The starting design is a 63-residue minibinder that lays two helices against a putative pre-16S rRNA nuclease from an Armatimonadota bacterium.

Target sequence: MRIAALDVGEKTIGVAISDETASVALPFGTIRRTESEKKDLAEVANLVAEHGVSKVVVGLPVMLRGEESVQARKVRAFAEKLARRIKVPVVFWDERLTTVEATKTLADSGFRKKHRKDVVDAVAASLVLQGYLESSRKEAFGE

Starting design: SEEEDIRMLRHLARLVPGTIRELESGKAGEERRELQIATIMVLMFYMKKTIKKIKRRRAEAAQ

This is the structural model for those sequences.
Amino acid sequence: MRIAALDVGEKTIGVAISDETASVALPFGTIRRTESEKKDLAEVANLVAEHGVSKVVVGLPVMLRGEESVQARKVRAFAEKLARRIKVPVVFWDERLTTVEATKTLADSGFRKKHRKDVVDAVAASLVLQGYLESSRKEAFGE
Amino acid sequence: SEEEDIRMLRHLARLVPGTIRELESGKAGEERRELQIATIMVLMFYMKKTIKKIKRRRAEAAQ
């Protein structure tokens, strides 16, 4: 069972895919968005099918007090369209729940300055996915 | 539990050699190599986080 996470942006979609035990999130790559949203959705759907993904997690940037930004609404719309194209669940995950510790660690290392944008995006997706995996394990075991 | 965290460390450690072997092969282009390096960094980050959990539990148990 593999779980994928998407970090949907305006120009790129960062992708992470878990190991087969859904325990460890790994950076996978970045999809460059096109002028055609249908082509973008198709490329993600193909990735999901090709890699045996059983669930897709989409990170949402949730504002203070739960208000949705313009960008978050665009991400939600993309994810809802994706959910109609694929046969596996699409769920949302609040990016703020996973980024504080990871953001500090990466900032201390100078990571964003030293690496290509597509690599940075794939790593960001992996951190979102890892947060989801850890939270899901806590809920399943009552931790 | 500390036992679960140790199992996670073992699992993380098992993922590293495959990524290093891919780097050593030289088959991938520069973009892929940067992703492989970033994957190792992410694995190290997860290991550090797991170690911090073990240390925190041991410190709490000693109080």

The binder's first helix rests Met8, His11, Leu12 and Leu15 on a target loop running from Asp19 to Val24. Its second helix sets Leu35, Thr39, Val42 and Leu43 against a target strand at Leu26 and Pro27, while Met41, Phe45 and Tyr46 reach the neighboring target helices. Salt bridges flank this region, joining binder Glu31 to target Arg116 and binder Lys49 to target Glu134.

All structures and binding effects here are computed predictions, not experimental findings. Each trial makes its substitutions in the current lead, which at first is the starting design.

## Trial 1: E4L/L35Y/K49Y

E4L/L35Y/K49Y, compared with the current lead, is predicted to preserve affinity. Leu4 removes a like-charge pairing with target Glu143, and Tyr35 spreads across the target's strand and helix, hydrogen bonding to Thr30 and Asp118. However, Tyr49 gives up the bridge to target Glu134, which binder Lys53 takes over, and binder Glu31 loses its bridge. Gains and losses may cancel, and the lead stays.

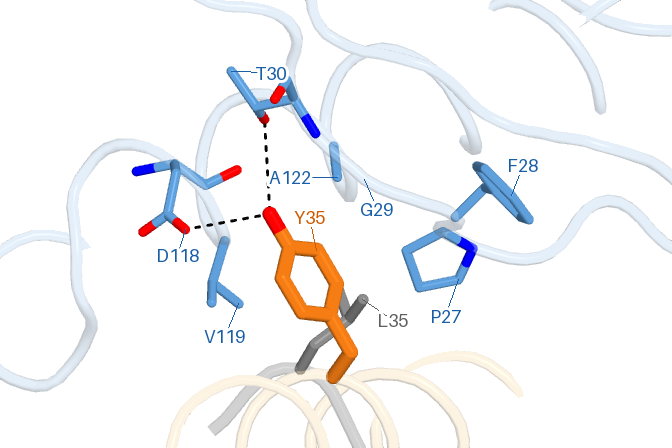
L35Y beside target Pro27, Thr30 and Asp118, with the old side chain gray, the new one orange and target residues blue. Only one of the repeated predictions is pictured each time, with dashes for its possible hydrogen bonds; the description keeps to bonds found in a majority of the models.

## Trial 2: T39L/V42S/Y46M

The way I see it, T39L/V42S/Y46M is a large predicted loss for binding. In the lead, Thr39 and Val42 cover target Pro27, and Tyr46 hydrogen bonds to the target backbone at Ala25 and Ser126. The variant has no reliable modelled placement, so its contacts cannot be read. A small, polar serine at 42 plausibly suits this nonpolar surface poorly.

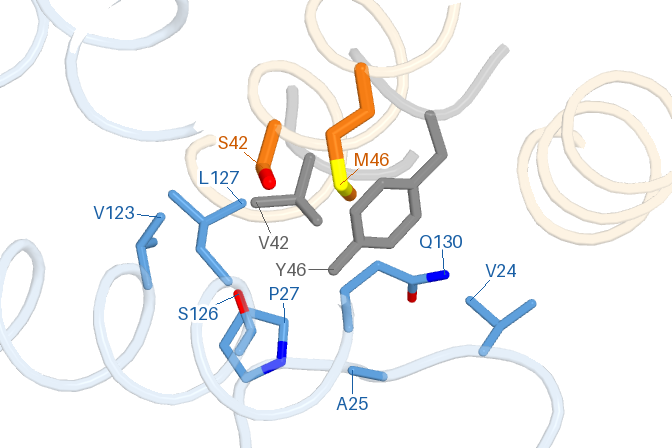
Y46M and V42S with target Val24, Pro27, Val123 and Gln130.

## Trial 3: L12H/E31P/E34H

The mutant L12H/E31P/E34H is classed as affinity-reducing in the prediction. His12 and His34 still touch target Val24 and Arg116, respectively, but Pro31 makes no steady contact, and the salt bridge to Arg116 disappears. Removing two acids near an arginine may be costly, as may placing proline in a helix. The variant is set aside.

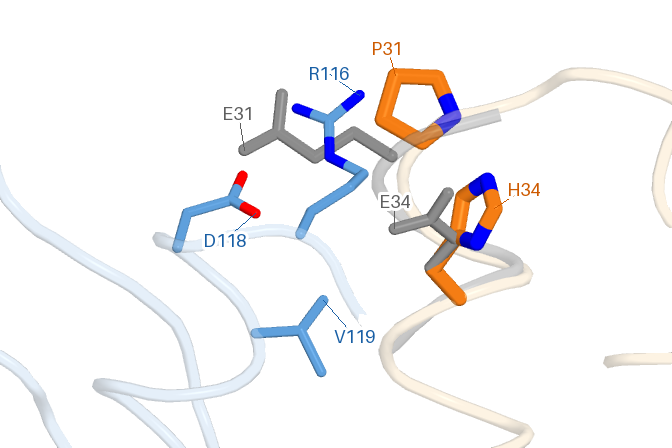
E34H and E31P near target Arg116, Asp118 and Val119.

## Trial 4: E4S/E34I/L43R

E4S/E34I/L43R is predicted to reduce affinity sharply relative to the current lead. Glu4 sat near a like charge, Glu34 lay against target Arg116, and Leu43 against target Leu26. The model cannot place the variant with confidence. One suspect is Arg43, which brings a charge to a contact between two leucines.

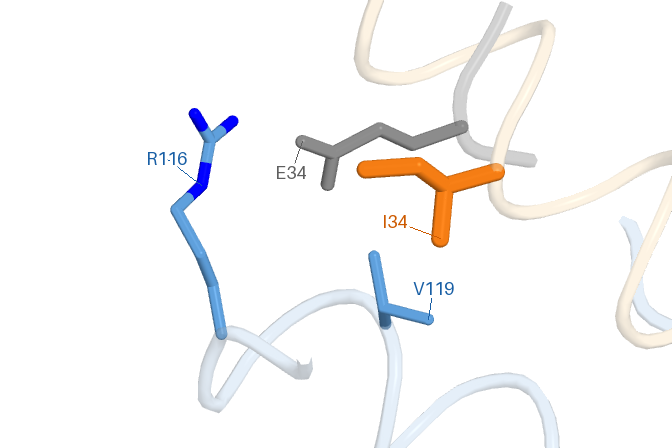
E34I next to target Arg116 and Val119.

## Trial 5: L43A/F45Y/Y46S

As I read the prediction, L43A/F45Y/Y46S is a heavy loss for binding. Again no dependable complex emerges. Alanine and serine are much smaller than the residues that covered target Leu26, Val24 and Gln130, so lost packing is a reasonable guess. The effect of adding a hydroxyl at 45 cannot be separated from theirs.

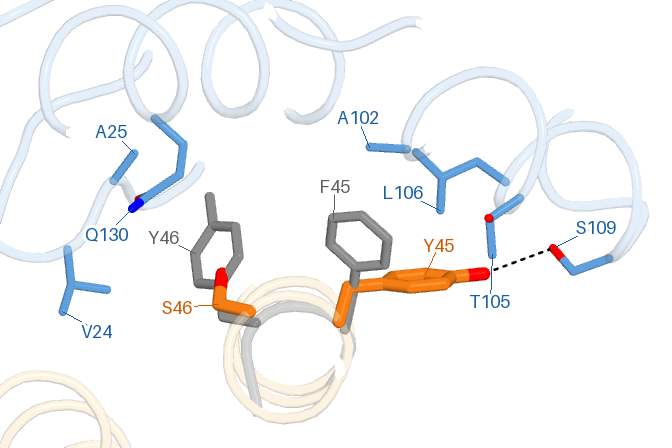
F45Y and Y46S with target Val24, Ala102, Thr105 and Gln130.

## Trial 6: P17R/E34D/F45Y

For P17R/E34D/F45Y, the predicted classification is affinity-enhancing. Where Glu34 only leaned on target Arg116, the shorter Asp34 hydrogen bonds to that residue's backbone and to target His115. Tyr45 keeps the ring's packing on target Ala102 and Thr105, lets go of Leu127, and adds a hydrogen bond to the Ala102 backbone.

Position 17 makes no steady target contact before or after, though replacing proline may help the first helix. The credit cannot be divided, and all three substitutions enter the new lead.

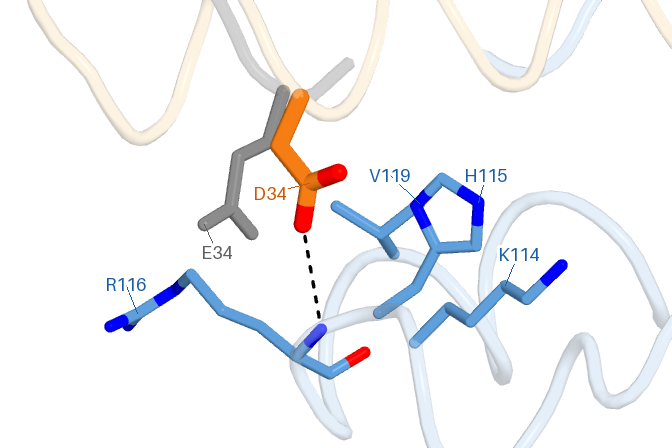
E34D beside target His115, Arg116 and Val119.

## Trial 7: E31Q/L43I/Y45H

E31Q/L43I/Y45H, set against the current lead, is predicted to leave affinity about the same. Gln31 trades the bridge to target Arg116 for a hydrogen bond to target Asp118, formerly a like-charged neighbor. Ile43 still covers target Leu26, suggesting that a similar nonpolar side chain serves here. His45 keeps only the contact with target Thr105, and binder Asp34 loses its hydrogen bonds, without evident net cost. The lead is unchanged.

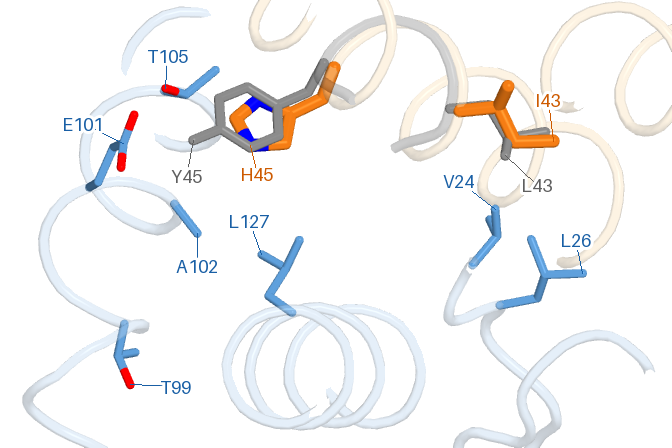
Y45H and L43I with target Leu26, Ala102 and Thr105.

## Trial 8: L15Q/Y46E/K48E

To my eye, L15Q/Y46E/K48E is a non-event for predicted binding. Gln15 keeps target Val24 and reaches Leu26, while position 48 has no steady contact either way. Glu46 retains target Gln130 but loses Val24 and the Ala25 backbone bond, and it sits near the like charge of target Glu134. The tyrosine at 46 therefore looks dispensable, though the lead keeps it.

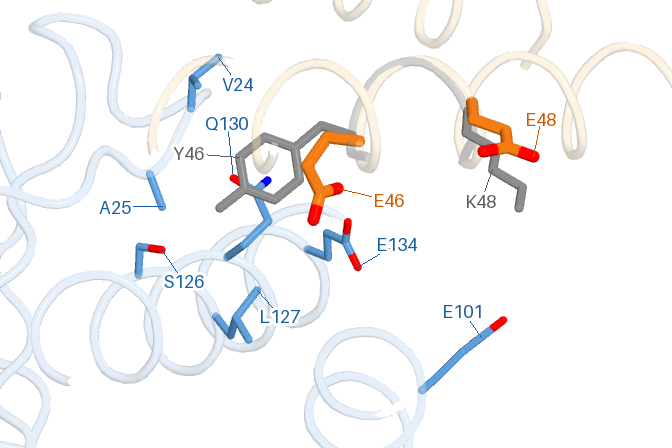
Y46E and K48E with target Val24, Ala25, Gln130 and Glu134.

## Trial 9: E4Q/L43R/K49Q

The mutant E4Q/L43R/K49Q is computed to be strongly affinity-reducing. Gln4 merely grazes the target's tail. Arg43 hardly reaches target Leu26, where leucine packed, and Gln49 exchanges the bridge to target Glu134 for a faint touch on Glu101. Both variants carrying Arg43 have fared badly, which suggests that charge is unwelcome there, although neither isolates it.

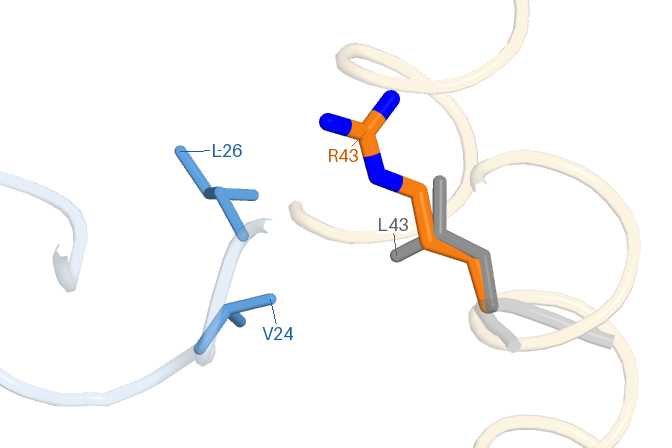
L43R near target Val24 and Leu26.

## Trial 10: L35Q/A38L/M41K

L35Q/A38L/M41K is expected to hold affinity near that of the current lead. Leu38 extends alanine's contact with target Phe111 to Pro27, Val119 and Val123. Meanwhile Gln35 swaps nonpolar packing for a hydrogen bond to the target's Pro27 backbone, and Lys41 moves from target Phe111 to Ser109. Binder Glu31 also loses its bridge. The extra packing may only offset these losses, and nothing is carried forward.

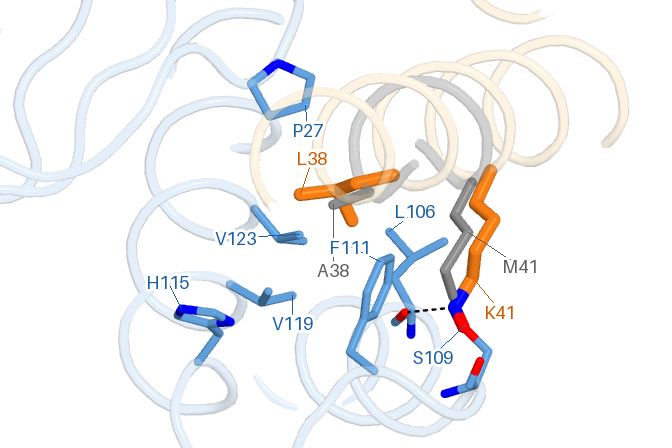
A38L and M41K among target Pro27, Ser109, Phe111 and Val119.

## Trial 11: H11L/L35I/K49R

The way I read the model, H11L/L35I/K49R is a gain for binding. Leu11 gives up histidine's hydrogen bond to target Asp19 but packs against both Asp19 and Val24. Ile35 adds target Phe28 to the existing contacts with Pro27 and Val119, and Arg49 maintains the bridge to target Glu134.

Nearby, binder Arg14 pairs with target Glu20 and binder Leu15 reaches target Leu26, though binder Glu31 loses its bridge and Asp34 its hold on target His115. A closer fit along the loop and strand may explain the gain. This variant becomes the current lead.

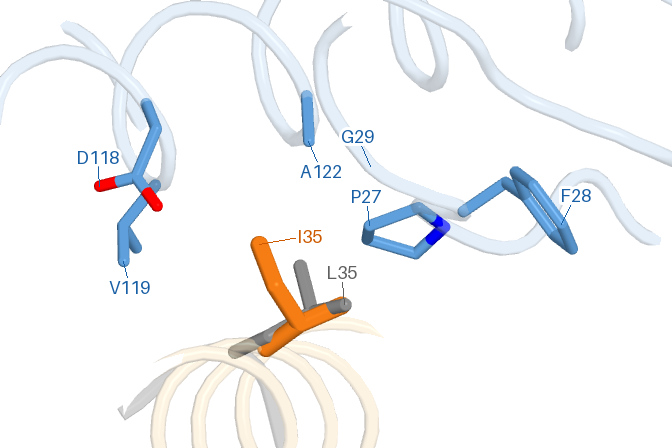
L35I against target Pro27, Phe28 and Val119.

## Trial 12: M41K/K52R/E60A

For M41K/K52R/E60A, the predicted classification is affinity-neutral. Lys41 lies along target Phe111 as methionine did, and hydrogen bonds to target His115. Arg52 turns a glancing contact with target Glu101 into a salt bridge, while position 60 stays clear of the target. Binder Asp34 loses the bridge to target Arg116 that it makes in this lead, perhaps cancelling the benefit. The lead stands.

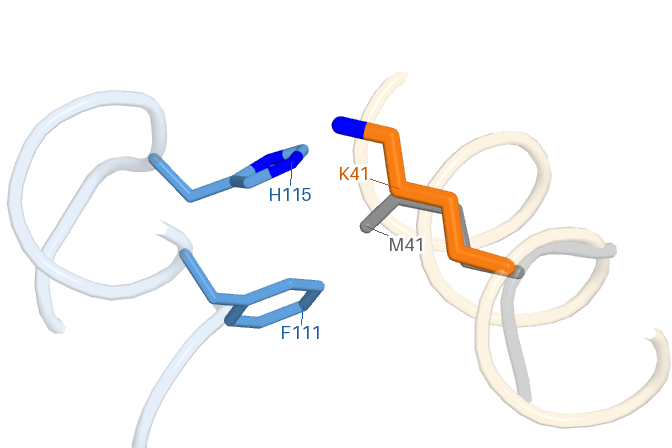
M41K beside target Phe111 and His115.

## Trial 13: M41K/Y46L/K52R

M41K/Y46L/K52R, compared with the current lead, is predicted to preserve affinity. Lys41 again meets target Phe111 and His115, but this time Arg52 finds no steady partner, so its earlier bridge looks unreliable. In this lead Tyr46 packs only against target Gln130, and leucine makes the same contact without a ring. These substitutions are not kept.

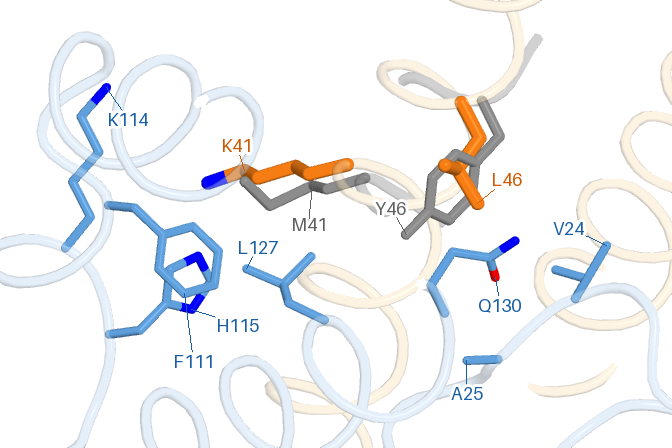
M41K and Y46L with target Phe111, His115 and Gln130.

## Trial 14: L11H/E31L/I35L

As I see it, L11H/E31L/I35L is a predicted loss for binding. His11 regains its hydrogen bond to target Asp19 but leaves Val24, and Leu35 slips off target Pro27 and Phe28. Leu31 still touches target Arg116, now without a charge. The bridge from binder Arg14 to target Glu20 also goes. Two of these substitutions undo Trial 11, which supports keeping Leu11 and Ile35, although E31L may share the blame.

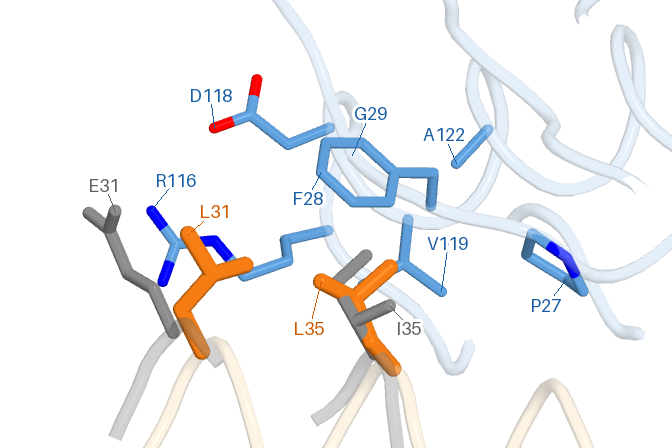
I35L and E31L with target Pro27, Phe28, Arg116 and Val119.

## Trial 15: V42Y/Y45I/R49N

The mutant V42Y/Y45I/R49N is modelled as strongly affinity-reducing. Tyr42 stays on target Pro27 but shifts from Val123 to Ser126 and Leu127, perhaps because it is too bulky for valine's place. Ile45 keeps its packing but cannot make tyrosine's hydrogen bond to the target's Ala102 backbone, and Asn49 loses the bridge to target Glu134. New hydrogen bonds from binder Tyr46 do not rescue the variant.

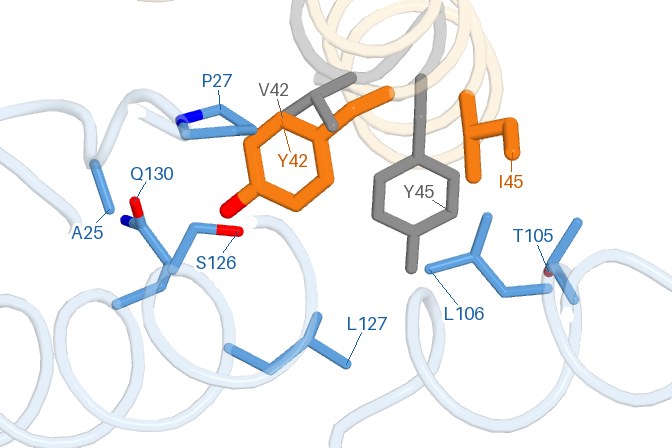
V42Y and Y45I with target Pro27, Thr105, Ser126 and Leu127.

## Trial 16: E31D/V42S/R49F

E31D/V42S/R49F is predicted to lower affinity relative to the current lead. Asp31 forms a bridge to target Arg116, but Ser42 only brushes target Pro27 and Val123, where valine packed. Phe49 abandons target Glu134 for Glu101 and Ala102. With both smaller and larger residues at 42 appearing in losses, valine seems well sized, though position 49 changes here and in Trial 15 too.

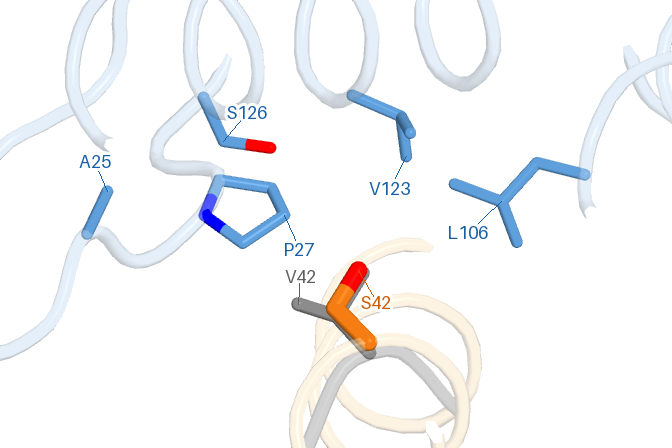
V42S near target Pro27 and Val123.

## Trial 17: E31S/M41K/K52R

In my reading, E31S/M41K/K52R makes little difference to predicted binding. Ser31 leaves target Arg116 and hydrogen bonds to target Asp118, replacing a like-charge pairing much as glutamine did. Lys41 repeats its contacts with target Phe111 and His115, and Arg52 has no steady partner. Position 31 apparently does not need an acid. The lead is retained.

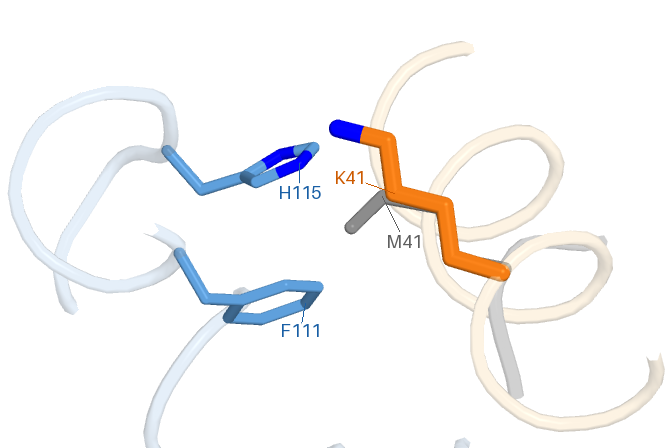
M41K with target Phe111 and His115.

## Trial 18: R14K/R32K/Y46F

For R14K/R32K/Y46F, the computed classification is affinity-neutral. Lys14 scarcely reaches target Glu20, where arginine formed a bridge, so that pairing may contribute little. Lys32 preserves arginine's hydrogen bond to the target's Phe28 backbone. Phe46 packs against target Gln130 as tyrosine did, suggesting that the hydroxyl is unnecessary. The lead does not change.

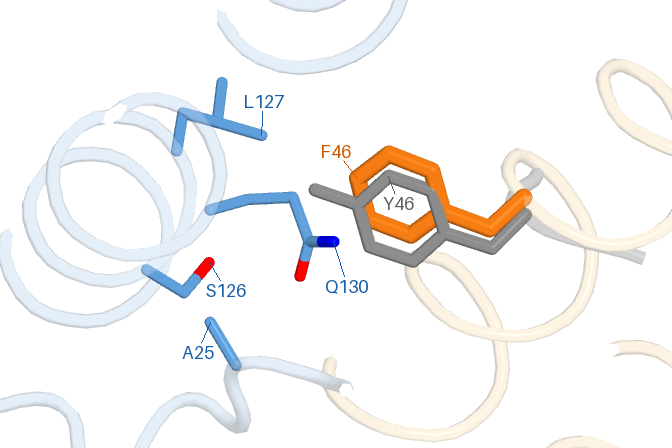
Y46F near target Ser126, Leu127 and Gln130.

## The resulting design and what the target favors

The best design is the lead from Trial 11, carrying H11L/P17R/E34D/L35I/F45Y/K49R. It is predicted to bind far better than the starting design, with a confidently modelled interface.

Final design: SEEEDIRMLRLLARLVRGTIRELESGKAGEERRDIQIATIMVLMYYMKRTIKKIKRRRAEAAQ

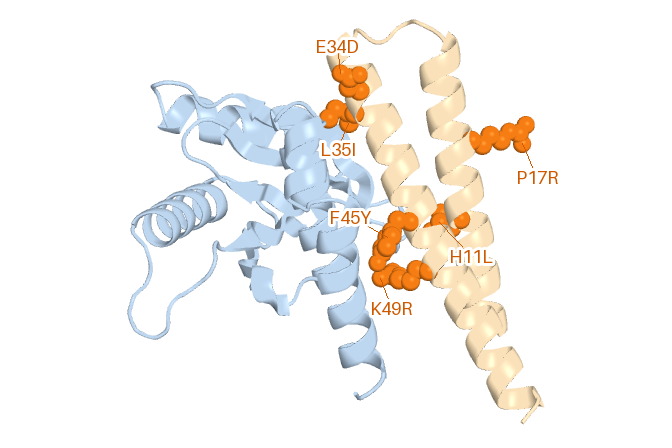
The whole final complex, with the target pale blue, the binder pale orange and the side chains that differ from the start as orange spheres.

Since every trial combines substitutions, preferences at single positions remain inferences. The predictions favor a nonpolar center over the target's Val24 to Phe28 stretch and the facing Val119 and Val123. On the binder, that means leucine at 11, supported by Met8, Leu12 and Leu15, then isoleucine at 35, valine at 42, and leucine or isoleucine at 43.

Around that center, they favor binder Tyr45 bonding to the target's Ala102 backbone, Asp34 beside target Arg116, and Arg49 facing target Glu134. Binder position 41 accepts methionine or lysine along target Phe111, position 46 tolerates phenylalanine, leucine or glutamate, and position 31 tolerates glutamine or serine. Extra contacts at these edges do not reliably raise predicted affinity.

The predictions argue most consistently against disturbing the middle of the second helix: avoid serine or tyrosine at 42, and arginine or alanine at 43. They also advise caution with proline at 31, and with removing the positive charge at 49 when no neighbor takes over its salt bridge.